# Nanobody changes at a helical face of acylphosphatase

A tyrosine lay at the heart of the site, on a helical face of an acylphosphatase from the Terrabacteria group, with aliphatic residues and lysines nearby. All structures were computer models, and outcomes were predicted by scoring their interfaces rather than measured.

Target: MRYKVRFEGIVQGVGFRYEVYQIATQLKLTGWVRNEMDGSVLCEVQGTNKKIEYLINHLYQVPRFQIDSVIKEEIPIKNESSFRMAN

Starting nanobody: EVQLQASGGGLVQPGGSLRLSCAASGITVSTYVMSWYRQAPGKQREVVATIFVKGLLVYQDSVEGRFTISRDMAKNTVYLQMNSLKPEDTAVYFCNAYNVDDDDAEYWGQGTQVTVSS

Numbering is sequential along each chain. At the start, the binder's CDR1 met that tyrosine, target Tyr54, while CDR2 lay against the Gln22–Leu27 stretch and acidic CDR3 residues paired with target Lys28, Lys50 and Lys51. Each design changed the best binder so far, called the parent.

## 1. L56S, D101Y, E106Q

With L56S in CDR2 and D101Y and E106Q in CDR3, the design ranked far lower than the parent. Leu56 had rested on target Gln22 and Gln26, while Asp101 and Glu106 had formed salt bridges with Lys28 and Lys50. No reliable pose emerged; lost bulk and lost charge may both have contributed.

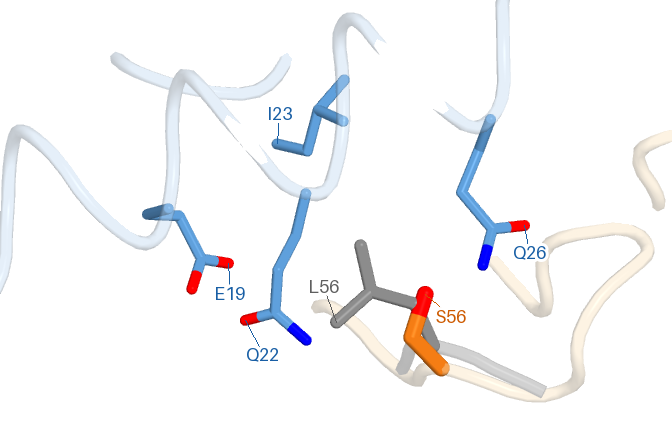
L56S overlaid on the parent's pose near target Gln22 and Gln26, with the old side chain gray, the new orange and target residues blue. The close-ups each come from a single predicted structure, whose polar contacts are dashed; the description keeps to bonds found in a majority of the models.

## 2. V58S

The CDR2 change V58S was predicted to bind worse. Val58 had only grazed target Glu19 and Ile23, yet the serine design could not be placed confidently. A small polar group probably suited the neighborhood of Ile23 poorly.

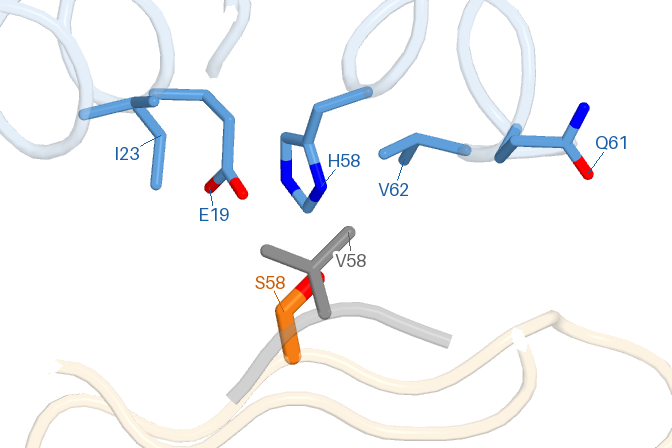
V58S near target Glu19, Ile23 and His58.

## 3. S35I

S35I, in CDR1, ranked higher and became the parent. Serine's hydrogen bond to target Tyr54 gave way to isoleucine packing. Binder Val47 and Thr50 also settled against that ring, and Thr50 switched its hydrogen bond from target His58 to Tyr54, although binder Tyr98 lost contact with the ring. Nonpolar cover for Tyr54, with another residue taking over the hydrogen bond, plausibly explained the gain.

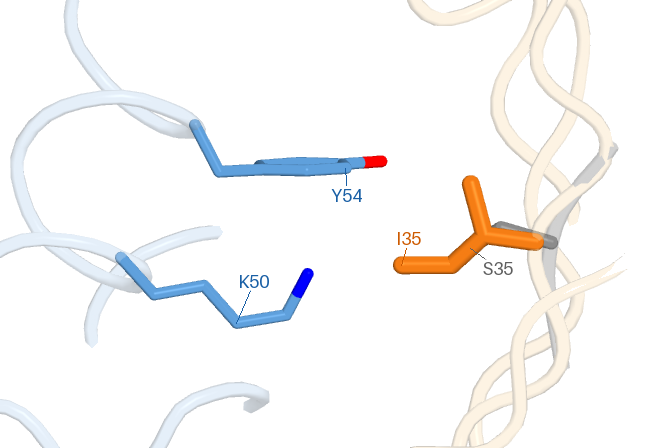
S35I near target Lys50 and Tyr54, with the old binder overlaid on the new pose.

## 4. F52M, V100W

Combining F52M in CDR2 with V100W in CDR3 gave a design far inferior by the score. Phe52 had lain against target Gln26, Leu27 and Tyr54; Val100 had touched Leu27, Lys28 and Lys51, with a backbone hydrogen bond to the last. The pose became uncertain, perhaps through losing a rigid ring or crowding in a large one.

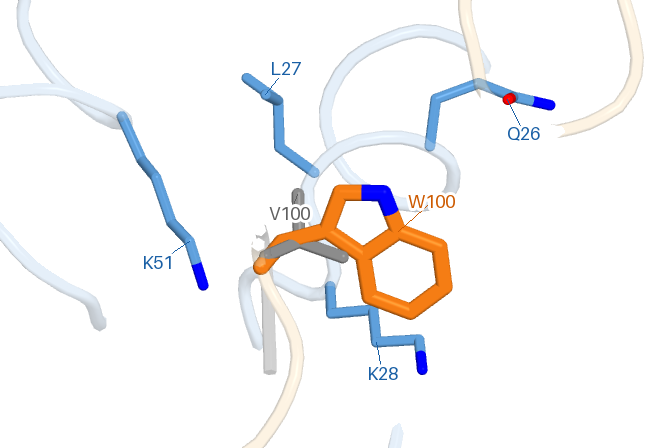
V100W overlaid on the parent's pose near target Leu27, Lys28 and Lys51.

## 5. Y59F, Y98R

Y59F in CDR2 and Y98R in CDR3 were predicted to bind far worse together. Tyr59 had no stable target contact, whereas Tyr98 had leaned on target Lys50 and Lys51. No dependable pose was found. Arginine may have been repelled by the lysines, though it was not tested alone.

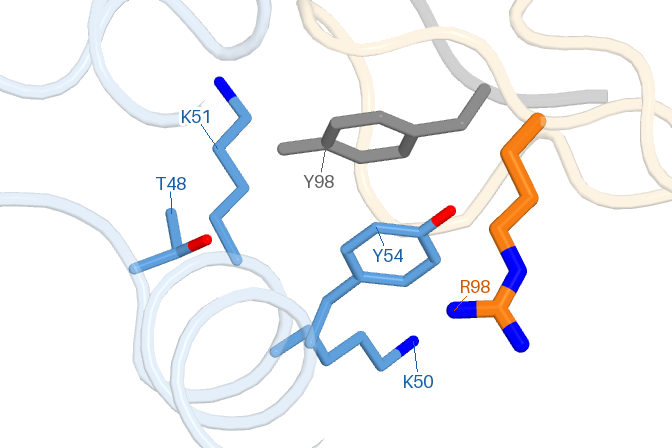
Y98R near target Lys50, Lys51 and Tyr54.

## 6. D103R

The CDR3 change D103R ranked far lower. Asp103 had rested on target Thr48, and the arginine design lacked a trustworthy pose. Reversing the charge near target Lys51 was a likely cause.

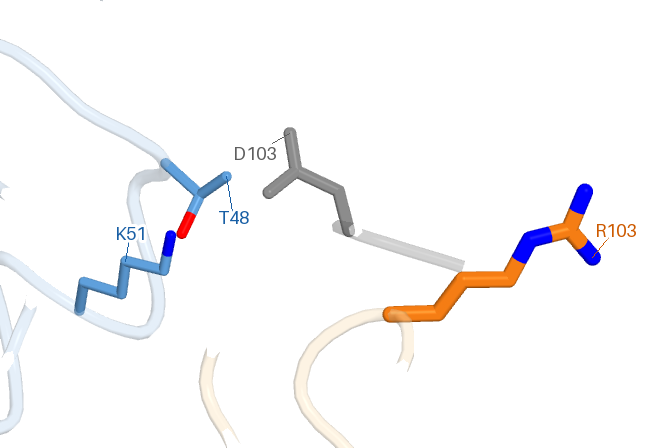
D103R near target Thr48 and Lys51.

## 7. K54E, L56W, V58L

The CDR2 changes K54E, L56W and V58L yielded an expected stronger binder, and all were carried forward. Leu58 packed on target Ile23, Tyr54 and His58, which valine had only brushed, and Trp56 kept leucine's contacts with Gln22 and Gln26. Binder Glu54 lost lysine's faint touch on Gln26, while binder Asn96 gained a hydrogen bond to Lys50. Fuller nonpolar coverage may have helped, but this design could not apportion the credit.

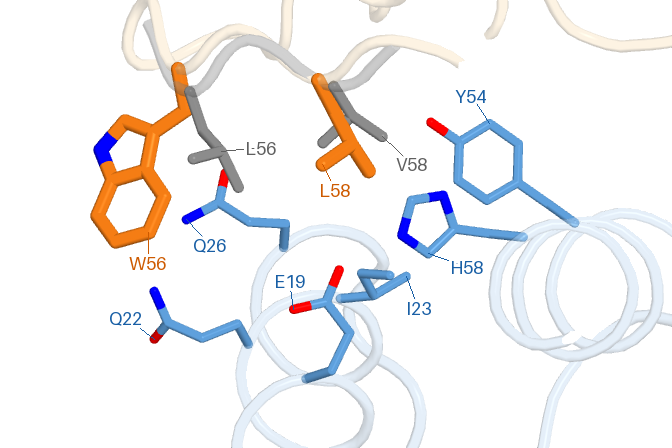
V58L and L56W near target Gln22, Ile23, Gln26, Tyr54 and His58.

## 8. F52Y

F52Y, in CDR2, was far inferior by the score. Tyrosine kept phenylalanine's contact with target Gln26 but lost Leu27 and Tyr54, and binder Val47 and Thr50 also lost interactions with Tyr54. The added hydroxyl apparently fitted poorly in this largely nonpolar spot.

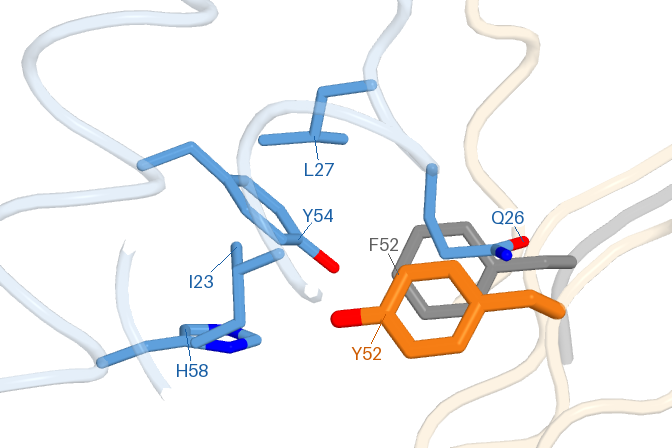
F52Y near target Gln26, Leu27 and Tyr54.

## 9. N96M, D103E

The CDR3 pair N96M and D103E was predicted to bind far worse. Methionine could not keep Asn96's hydrogen bond to target Lys50, and binder Tyr37 and Glu106 also lost interactions with that lysine. Glu103, like aspartate, touched Thr48. The losses centered on Lys50, but neither change was isolated.

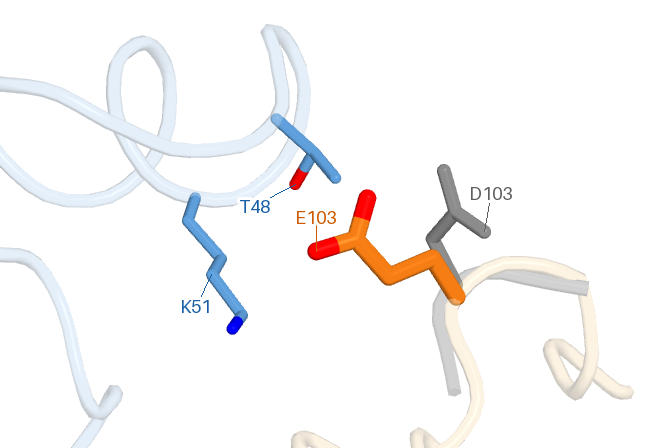
D103E near target Thr48 and Lys51.

## 10. Y59F, Y98W

Y59F in CDR2 with Y98W in CDR3 ranked higher, giving a new parent. Trp98 gave up tyrosine's hydrogen bond to target Thr48, kept Lys50 and Lys51, and reached Leu27 and Tyr54, suggesting that the broader ring bridged these patches. Phe59, like tyrosine, only skimmed the target. Binder Asp61 gained a backbone hydrogen bond to target Gln61, while Asn96 lost its bond to Lys50.

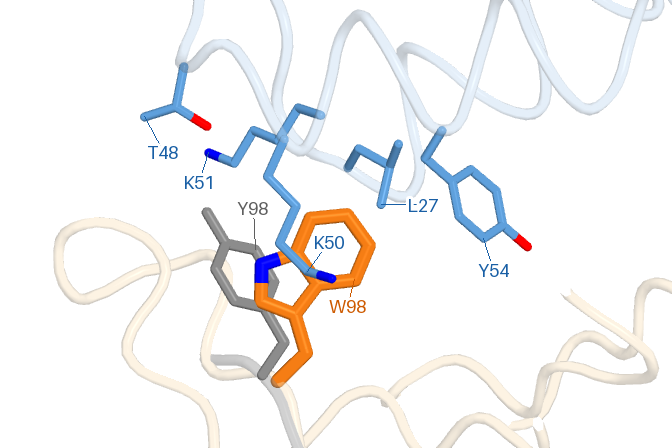
Y98W near target Leu27, Lys50, Lys51 and Tyr54.

## 11. W98F

A weaker binder was expected from W98F in CDR3. Phenylalanine retained target Leu27, Lys50 and Lys51 but fell short of Tyr54. The binder's Asp61 bond disappeared, and Asn96's returned. This single change supported a role for tryptophan's greater reach.

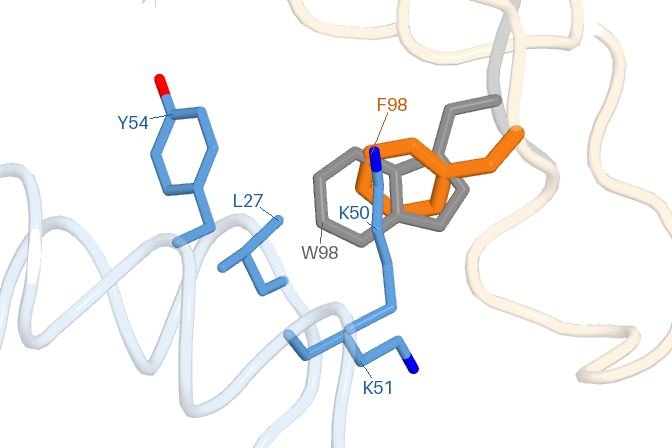
W98F near target Leu27, Lys50, Lys51 and Tyr54.

## 12. L58F

L58F, in CDR2, ranked far lower. Phenylalanine kept leucine's contact with target His58 but lost Ile23, and binder Val47 and Thr50 came away from Tyr54. Although binder Asp61 gained a salt bridge to target Arg64, the ring seemed too bulky or rigid here.

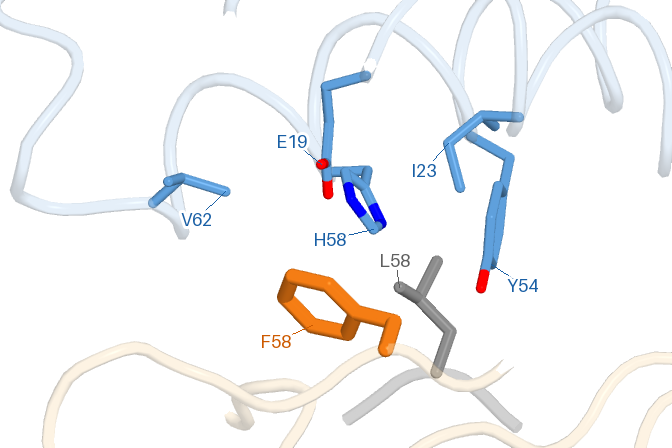
L58F near target Ile23, Tyr54 and His58.

## 13. L58S, W98D, D103Q

L58S in CDR2, joined by W98D and D103Q in CDR3, was predicted to bind far worse. Leu58 had covered target Ile23 and His58, and Trp98 had spanned Leu27, Tyr54 and the adjacent lysines; Asp103 had scarcely reached Thr48. No convincing pose remained, plausibly because so much nonpolar surface was removed.

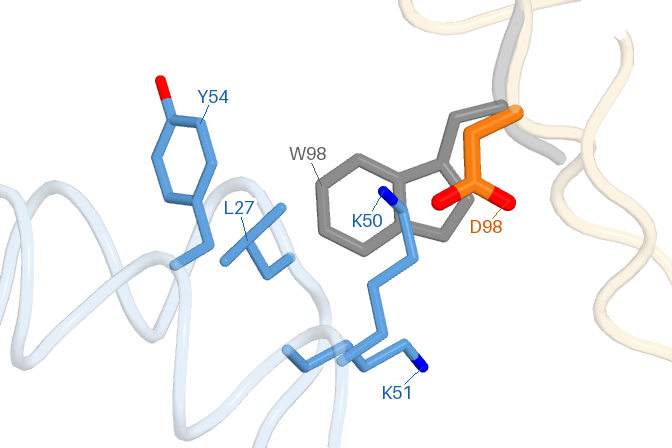
W98D overlaid on the parent's pose near target Leu27, Lys50, Lys51 and Tyr54.

## 14. T50Y

By the score, the CDR2 change T50Y was far inferior. Like threonine, tyrosine packed on and hydrogen-bonded to target Tyr54, and it added both interactions with His58. However, binder Val47 lost Tyr54, and Phe52 lost Leu27 and Tyr54. The large ring probably displaced its neighbors, outweighing the new polar contacts.

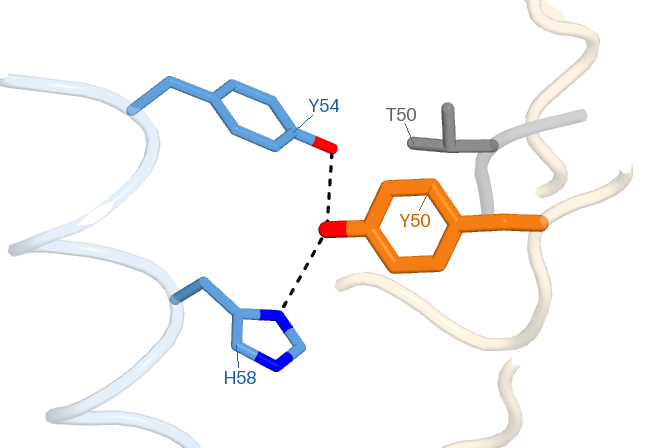
T50Y near target Tyr54 and His58.

## 15. F59H, D104W

F59H in CDR2 with D104W in CDR3 ranked lower. Asp104 had hydrogen-bonded to target Thr48 and nestled against Lys50 and Lys51, whereas Phe59 had only grazed His58 and Gln61. Neither replacement made a lasting contact. Losing an acid beside the lysines was a plausible, though unisolated, cause.

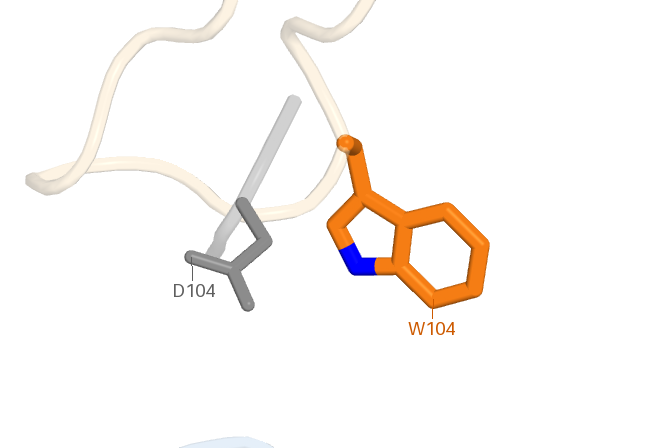
D104W with the old binder overlaid on the new pose and no target residue close enough to draw.

## 16. F52L, E54N, L58I

The CDR2 changes F52L, E54N and L58I produced a much weaker expected binder. Leu52 retained only target Gln26, losing Leu27 and Tyr54, and Ile58 exchanged Ile23 and His58 for Tyr54. Asn54 hydrogen-bonded to Gln26, which glutamate had merely brushed, but this apparently could not offset the poorer packing.

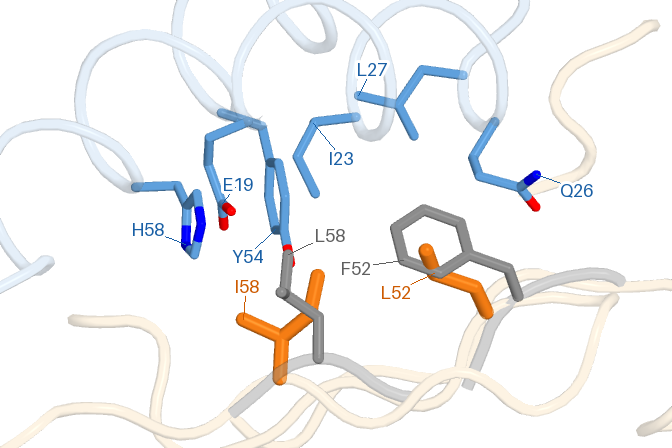
L58I and F52L near target Ile23, Gln26, Leu27, Tyr54 and His58.

## 17. L58V

Restoring valine in CDR2 with L58V was predicted to bind worse. It retained target Ile23 but lost His58, and binder Asp61 lost its backbone bond to Gln61. Leucine's extra length seemed necessary to span Ile23 and His58.

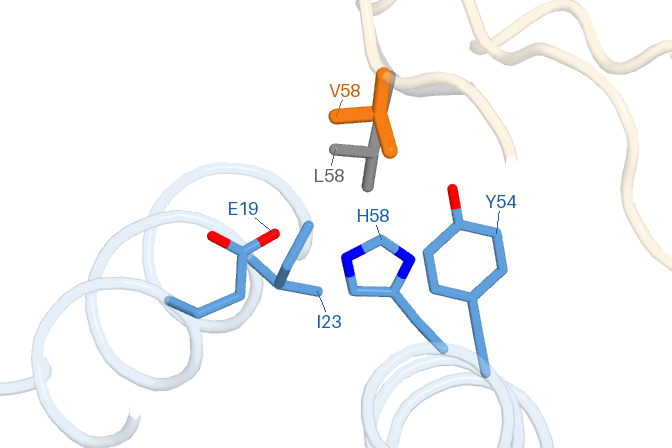
L58V near target Ile23, Tyr54 and His58.

## What the predictions favor

Design 10 was the best overall, carrying S35I, K54E, L56W, V58L, Y59F and Y98W. It ranked far above the start, with a confidently modelled interface.

Final nanobody: EVQLQASGGGLVQPGGSLRLSCAASGITVSTYVMIWYRQAPGKQREVVATIFVEGWLLFQDSVEGRFTISRDMAKNTVYLQMNSLKPEDTAVYFCNAWNVDDDDAEYWGQGTQVTVSS

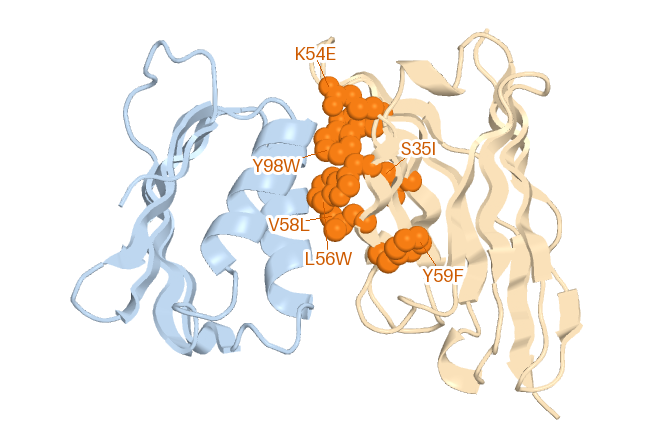
The final complex, with the target pale blue, the binder pale orange and side chains differing from the start as orange spheres.

The predictions favored a close-fitting, mostly nonpolar collar around target Tyr54: binder Ile35, framework Val47, a compact hydrogen-bonding Thr50, a hydroxyl-free ring at 52 and a broad tryptophan at 98. Leucine suited binder position 58, between target Ile23 and His58, better than smaller or aromatic residues. Trp56 covered Gln22 and Gln26, though its contribution, like those of Glu54 and Phe59, was never isolated.

At the basic edge, the models favored keeping CDR3 acidic, with Asp101 at target Lys28, Asp104 at Thr48, Lys50 and Lys51, and Glu106 at Lys50, alongside Val100's backbone bond to Lys51. They disfavored positive charge near these lysines, serine at 58, and larger side chains at 50, 52 or 58 that disturbed the packing around Tyr54, even when new contacts formed.